Scientist: A phenylalanine ends the target chain, on a loop beside a largely helical site. The target is the bacterial nucleoid-associated protein J5681_02690, and the binder is a 69-residue minibinder.

Target sequence: MNIQGLMQQAQKMQKRMAALEAEFKNETFNTEAGGGAVKVTMTGDMKITNIEFSKDLLSDDPEMLTDLFIAAVNQSIETVRKEKENRLSKLVGNKINGFPGLF

Starting binder: SEELLREKIKEFAESFRKLGVPEEEIELMEESLFRQYKDAKDPEEFIKKIDYLTNFARKLVKILEAANN

A model of the two together, with the target as the first chain:
């Protein structure tokens, strides 16, 4: 094992993680609640770019509408968070196979 | 100094142990770092590289722990 080789491998991994995060930021994710009654489009950096909902919700209780919006937004946040964690973990796990094959 | 080196190598070893590196490989890494330090042209810079690797391993541990959530 050579410390210069380890440094190069560590820098390569950090570069890959940064690239993943940069690409992920601009990805879009679609989620829904109420069987499709509310649909949310969110970017990887947690920005909502669109919400669609069924006009049928306008004839229901306002509380039903707000509950479904809350559910859809919270699901969007969880989906984006989990997907980012999964991708980073897979990147790291695929490169961790012991010394000196850490990367 | 050798005392500082021993402390930094201990931190290095613990961080890679938490990352899941087998103890047998940890011991080889420690021996190699001690040997390389003796030949280092800039001992302070060598210790900074050990610190860098330790912090890197700690970051990877956090990433892997988050995925197990």
């Amino acid at each position: 094992m050579n410390i210069q080789g380890l440094m190069q491998q560590a820098q390569k991994m950090q570069k890959r993680m940064a690239a993943l995060e940069a690409e992920f930021k601009n990805e879009t994710f679609n989620t829904e609640a109420g069987g499709g009654a509310v649909k949310v489009t969110m970017t990887g950096d947690m920005k909502i770019t669109n919400i669609e909902f069924s006009k049928d919700l306008l004839s229901d209780d306002p509380e039903m509408l707000t509950d479904l919006f809350i559910a859809a937004v919270n699901q969007s946040i969880e989906t984006v968070r989990k997907e980012k964690e999964n991708r980073l973990s897979k990147l790291v796990g695929n490169k961790i196979n012991g010394f000196p094959g850490l990367f | 100094s050798e005392e500082l080196l021993r402390e930094k190598i201990k931190e290095f070893a613990e961080s890679f142990r938490k990352l899941g590196v087998p103890e047998e490989e940890i011991e080889l890494m420690e021996e190699s770092l001690f040997r390389q330090y003796k030949d280092a042209k800039d001992p302070e810079e060598f210790i900074k590289k050990i610190d860098y690797l330790t912090n890197f391993a700690r970051k990877l541990v956090k990433i892997l722990e988050a995925a197990n959530n």

Colleague: All the structures and binding effects here are computed predictions, not laboratory measurements. Each trial alters the binder and is compared with the parent sequence, the best design up to that point.

Scientist: In the first helix, binder F12 only grazes target L6. Is F12V likely to compromise the binder's hold?

Colleague: Unlikely; the predicted hold stays about the same, so the parent sequence stands. V12 finds no lasting partner, but there is probably little contact to lose.

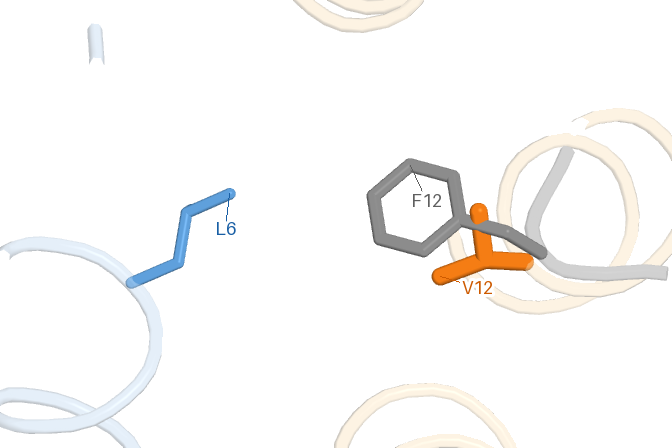
F12V near target L6, with the old side chain gray, the new one orange and target residues blue. These views use one predicted model apiece and draw its polar contacts as dashes; the description keeps to bonds found in a majority of the models.

Scientist: Binder F16 rests on target L102, while in the third helix I63 meets target L88 and V92, and A67 skims E85 and S89. True or false: F16Y, I63N and A67V together would outperform the parent sequence.

Colleague: False; they are predicted to bind far worse. Y16 moves to target F99 and V67 meets E85, while N63 only brushes M17 and L88. A polar amide may suit that hydrophobic patch poorly, though the three effects can't be separated.

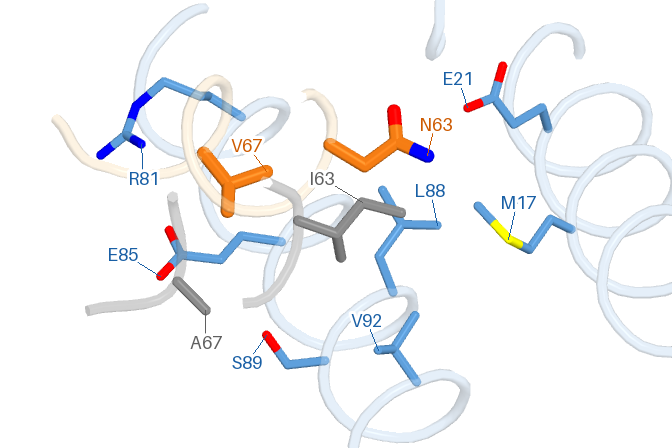
I63N and A67V with target M17, E85, L88, S89 and V92.

Scientist: Binder V21, in a loop, and E25, in the second helix, hardly reach target F99, while binder M29 lies against target M1. Would V21A, E25K and M29Q together bind better or worse?

Colleague: Better, by prediction, and this becomes the parent sequence. A21 meets target F103, and K25 lies along G101 and L102. Q29 hydrogen-bonds to the backbone of target M1 while touching M1, L6 and L102. The trio seems to engage both ends of the target chain more fully, but no single substitution can take the credit.

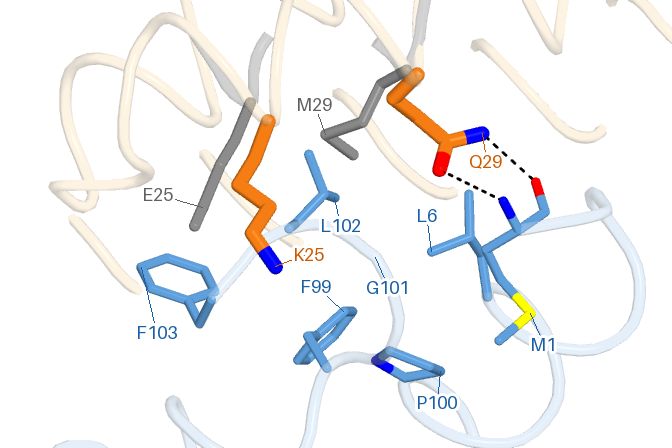
M29Q and E25K with target M1, L6, G101, L102 and F103.

Scientist: Binder F16 now touches target F99 and L102. Does F16W bind more tightly or more loosely?

Colleague: More tightly in the prediction, so it joins the parent sequence. W16 keeps both partners and adds target F103; the broader indole ring probably covers more of this hydrophobic tail. Binder F12 also switches from target L6 to L102, and binder K59 gains a hydrogen bond to target Q14.

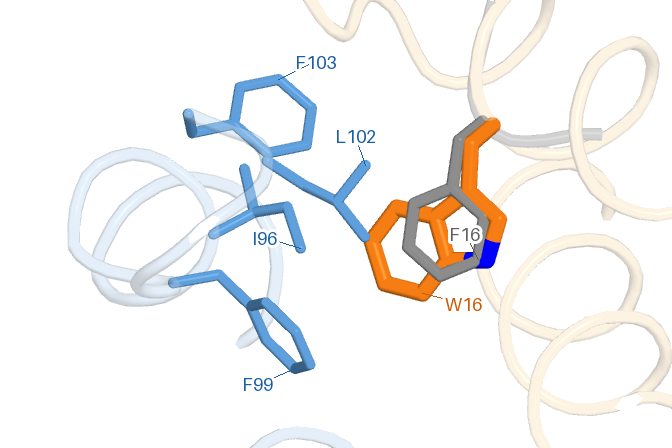
F16W with target I96, F99, L102 and F103.

Scientist: In the third helix, binder L60 contacts target M13, M17 and V92. How does L60M change affinity?

Colleague: It probably leaves it unchanged, and leucine stays. M60 keeps target M17 and V92 but drops M13. One flexible hydrophobic side chain seems able to replace another of similar size here.

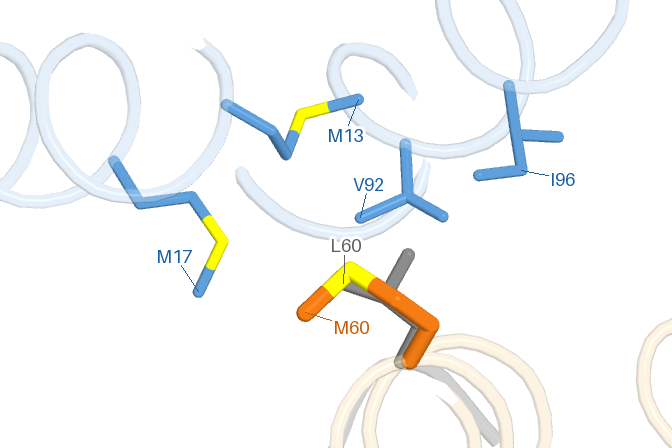
L60M with target M13, M17, V92 and I96.

Scientist: Binder L19 touches target I96 and F103, S32 grazes target M1, and F56 spans target A10, M13, Q14 and F99. Would L19F, S32Q and F56V together compromise the hold?

Colleague: Yes, severely in the prediction, and they are dropped. The binder shifts: F19 turns to target M13, M17 and V92, Q32 hydrogen-bonds to the M1 backbone, and V56 keeps only A10 and Q14. Losing a central aromatic ring may contribute, as may the added bulk at 19.

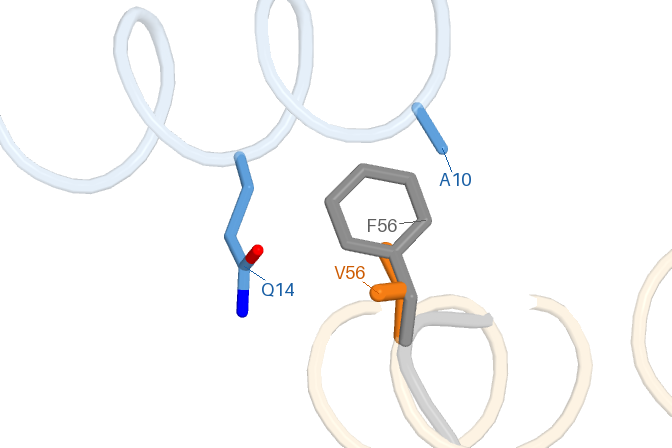
F56V with target A10 and Q14, the old binder laid onto the new pose.

Scientist: Binder K49 lies across target I3 and M7. True or false: K49Q would outperform the parent sequence.

Colleague: False; the two are predicted to tie, so lysine stays. Q49 keeps both contacts and adds a hydrogen bond to target Q4. The side chain's carbon stem may matter more than its tip.

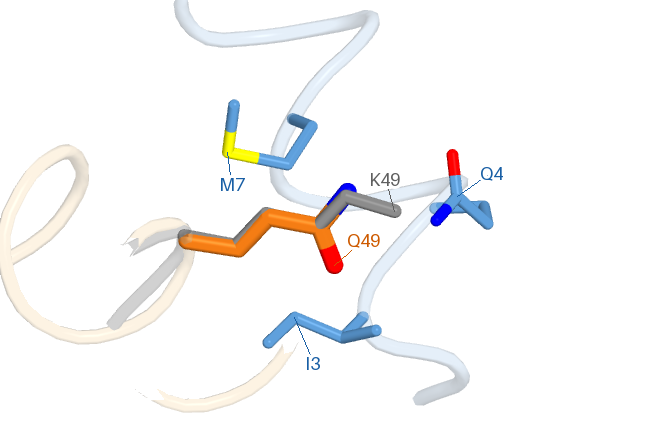
K49Q with target I3, Q4 and M7.

Scientist: Binder S32 has only that faint contact with target M1. Would S32Q alone bind better or worse?

Colleague: Neither; predicted binding is about the same, and serine remains. Q32 hydrogen-bonds to the backbone of target M1, perhaps merely replacing a bond to water. This points to L19F, F56V or both as the trouble in the earlier combination.

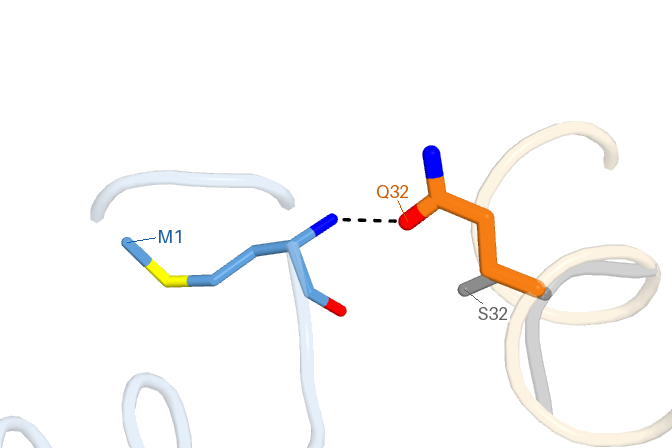
S32Q beside target M1.

Scientist: Binder L53 sits among target I3, L6 and M7. Does L53W bind more tightly or more loosely?

Colleague: Far more loosely, according to the prediction, so leucine stays. The variant has no reliable placement on the target, so its contacts can't be described. The space is plausibly too snug for an indole.

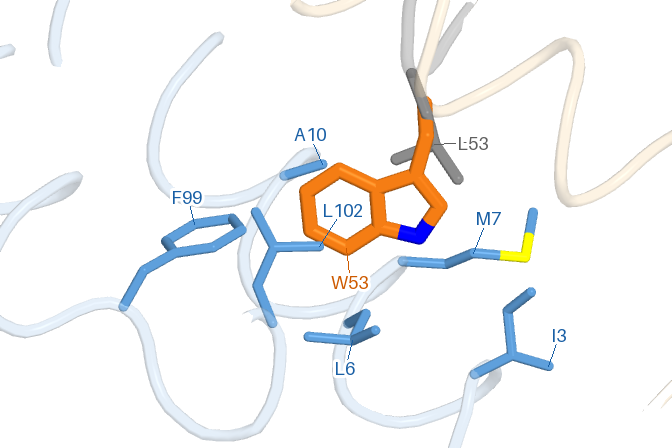
L53W with target I3, L6, M7 and A10.

Scientist: Binder L19 contacts target I96 and F103, Y52 contacts M7 and Q11, and I63 contacts L88, S89 and V92. How do L19E, Y52E and I63T together change affinity?

Colleague: They probably lower it greatly, and none is kept. The binder shifts, leaving E19 with only target I96, E52 with only M7, and T63 with M17 and L88. Binder A21 and P22 also lose target F103. Charged or polar groups likely suit these mostly hydrophobic surfaces poorly, though their individual shares are unknown.

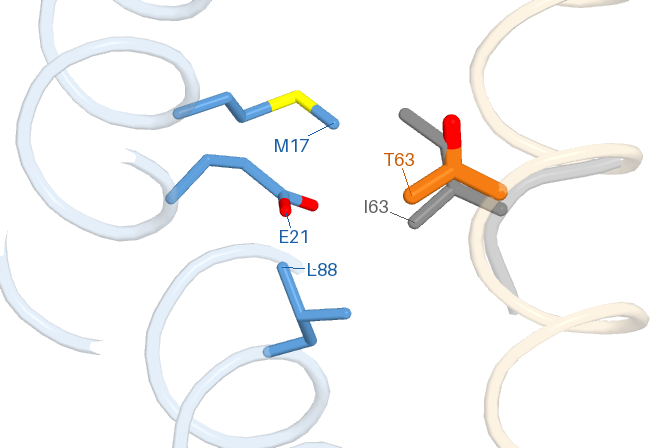
I63T with target M17, E21 and L88, the old binder laid onto the new pose.

Scientist: Binder W16 covers target F99, L102 and F103. Is W16V likely to compromise the hold?

Colleague: Yes, the predicted hold weakens, and tryptophan stays. V16 just brushes target F103. With tryptophan ahead of both phenylalanine and valine, this position seems to reward reach and ring area.

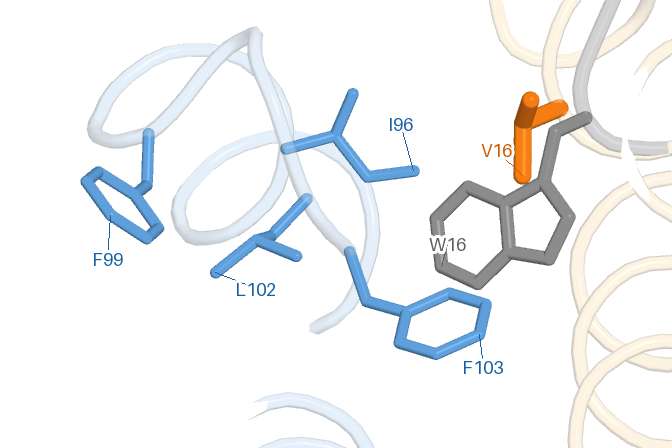
W16V with target I96, F99, L102 and F103.

Scientist: Near the end of the third helix, binder A67 skims target E85, N86 and S89. True or false: A67I would outperform the parent sequence.

Colleague: False; it is expected to underperform, so alanine remains. I67 presses against target N86 and S89, but these polar partners may offer a hydrophobic side chain little. Isoleucine also favors a helix less than alanine does.

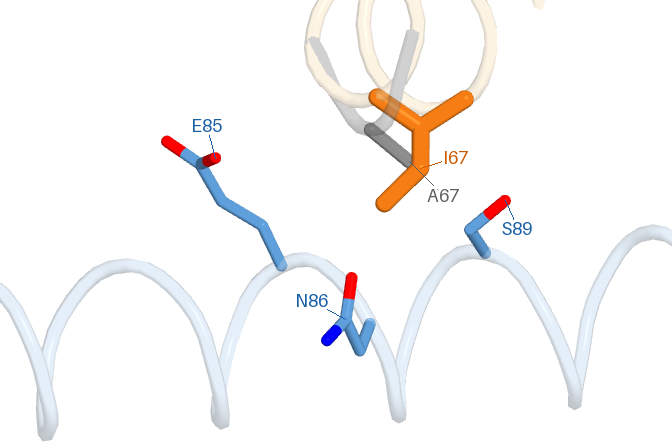
A67I with target E85, N86 and S89.

Scientist: In the second helix, binder L33 touches target I3. Would L33F bind better or worse?

Colleague: Neither; it is predicted to bind about as well, and leucine stays. F33 keeps target I3 and adds L6. There seems to be room for a ring, but the contacts don't explain why it brings no gain.

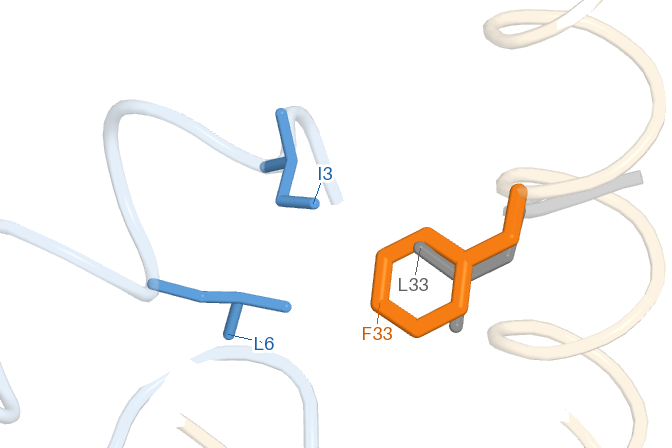
L33F with target I3 and L6.

Scientist: Binder L53 meets target I3, L6 and M7, L64 meets S89 and V92, and A67 lightly touches E85, N86 and S89. With L53R, L64V and A67L together, is binding tighter or looser?

Colleague: Far looser in the prediction, and the parent sequence stands. No trustworthy arrangement of the complex emerges. Arginine would put a long, charged side chain in a hydrophobic spot that also disfavors tryptophan, but either of the other substitutions could contribute.

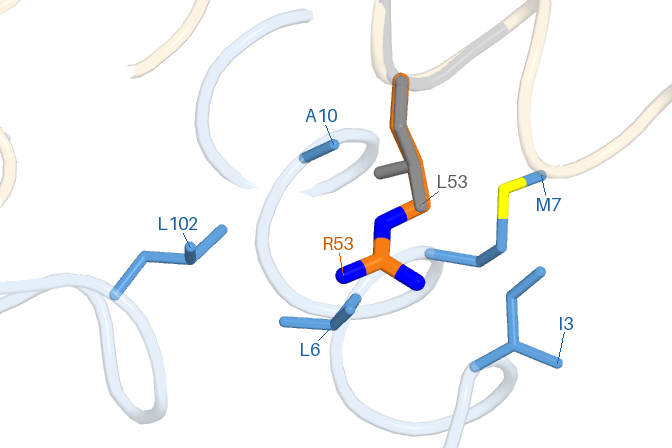
L53R with target I3, L6 and M7, the variant laid onto the earlier design's pose.

Scientist: Binder G20, in the loop after the first helix, grazes target F103. How does G20F change affinity?

Colleague: It probably lowers it sharply, so glycine stays. F20 reaches target I96 and P100, but binder F12 and W16 lose target L102, and binder L19 loses target F103. The ring seems to dislodge the tail, and the turn may also need glycine's backbone freedom.

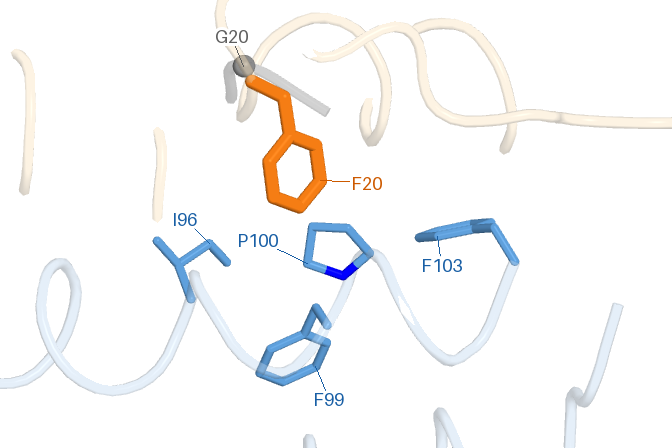
G20F with target I96, F99, P100 and F103.

Scientist: In this parent sequence, binder F12 rests on target L102. Would F12V compromise the hold here?

Colleague: Yes, the predicted hold weakens, and phenylalanine is retained. V12 again has no lasting partner, and binder W16 loses target F99 and F103. The same substitution is neutral in the starting binder, where F12 hardly contacts the target; here the ring probably helps position the tail for W16.

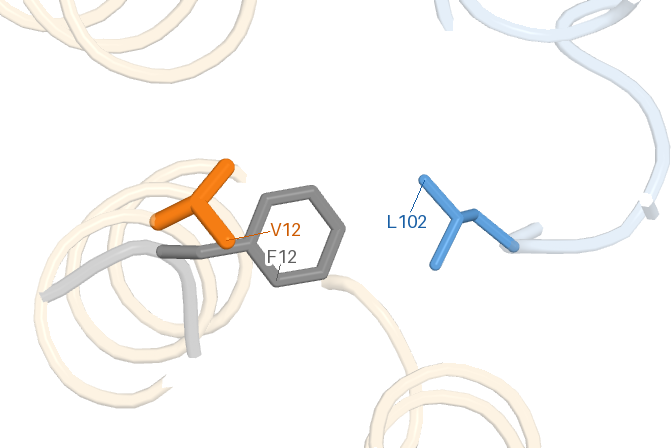
F12V beside target L102.

Scientist: Which design is best overall?

Colleague: The one carrying F16W, V21A, E25K and M29Q. It is predicted to bind far better than the starting binder, with a confidently modelled interface.

Final binder: SEELLREKIKEFAESWRKLGAPEEKIELQEESLFRQYKDAKDPEEFIKKIDYLTNFARKLVKILEAANN

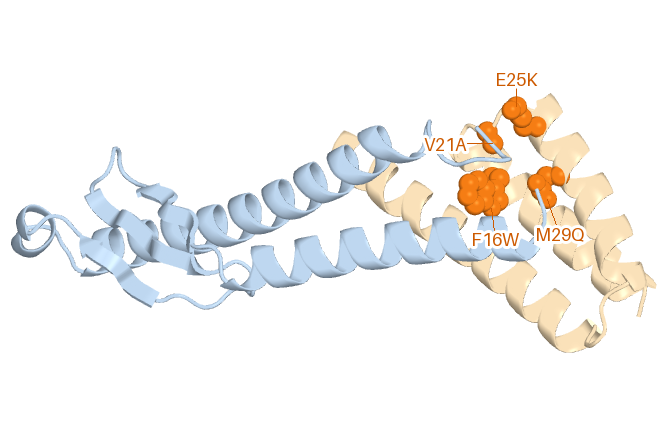
The whole final complex, with the target pale blue, the binder pale orange and side chains that differ from the start as orange spheres.

Scientist: What does this target want from a binder?

Colleague: The predictions favor a hydrophobic cradle for the target's F99, L102 and F103: a broad ring at binder position 16, phenylalanine at 12 beside it, and glycine at 20. Binder A21, K25 and Q29 help as a group, with Q29 and Q36 offering amides to the backbone at the start of the target chain.

Along the binder's third helix, they favor leucine at 53 against target I3, L6 and M7, leucine or methionine at 60, and a small alanine at 67. Binder L19, Y52, F56, I63 and L64 also line the interface and look worth keeping, though that evidence comes only from combined substitutions. Positions 32, 33 and 49 tolerate the alternatives tried, without predicted gain from their extra contacts.

The predictions argue against shrinking the rings at 12 and 16 in this design, adding bulk at 20, 53 or 67, and, less certainly, putting charged or polar side chains against the target's hydrophobic patches.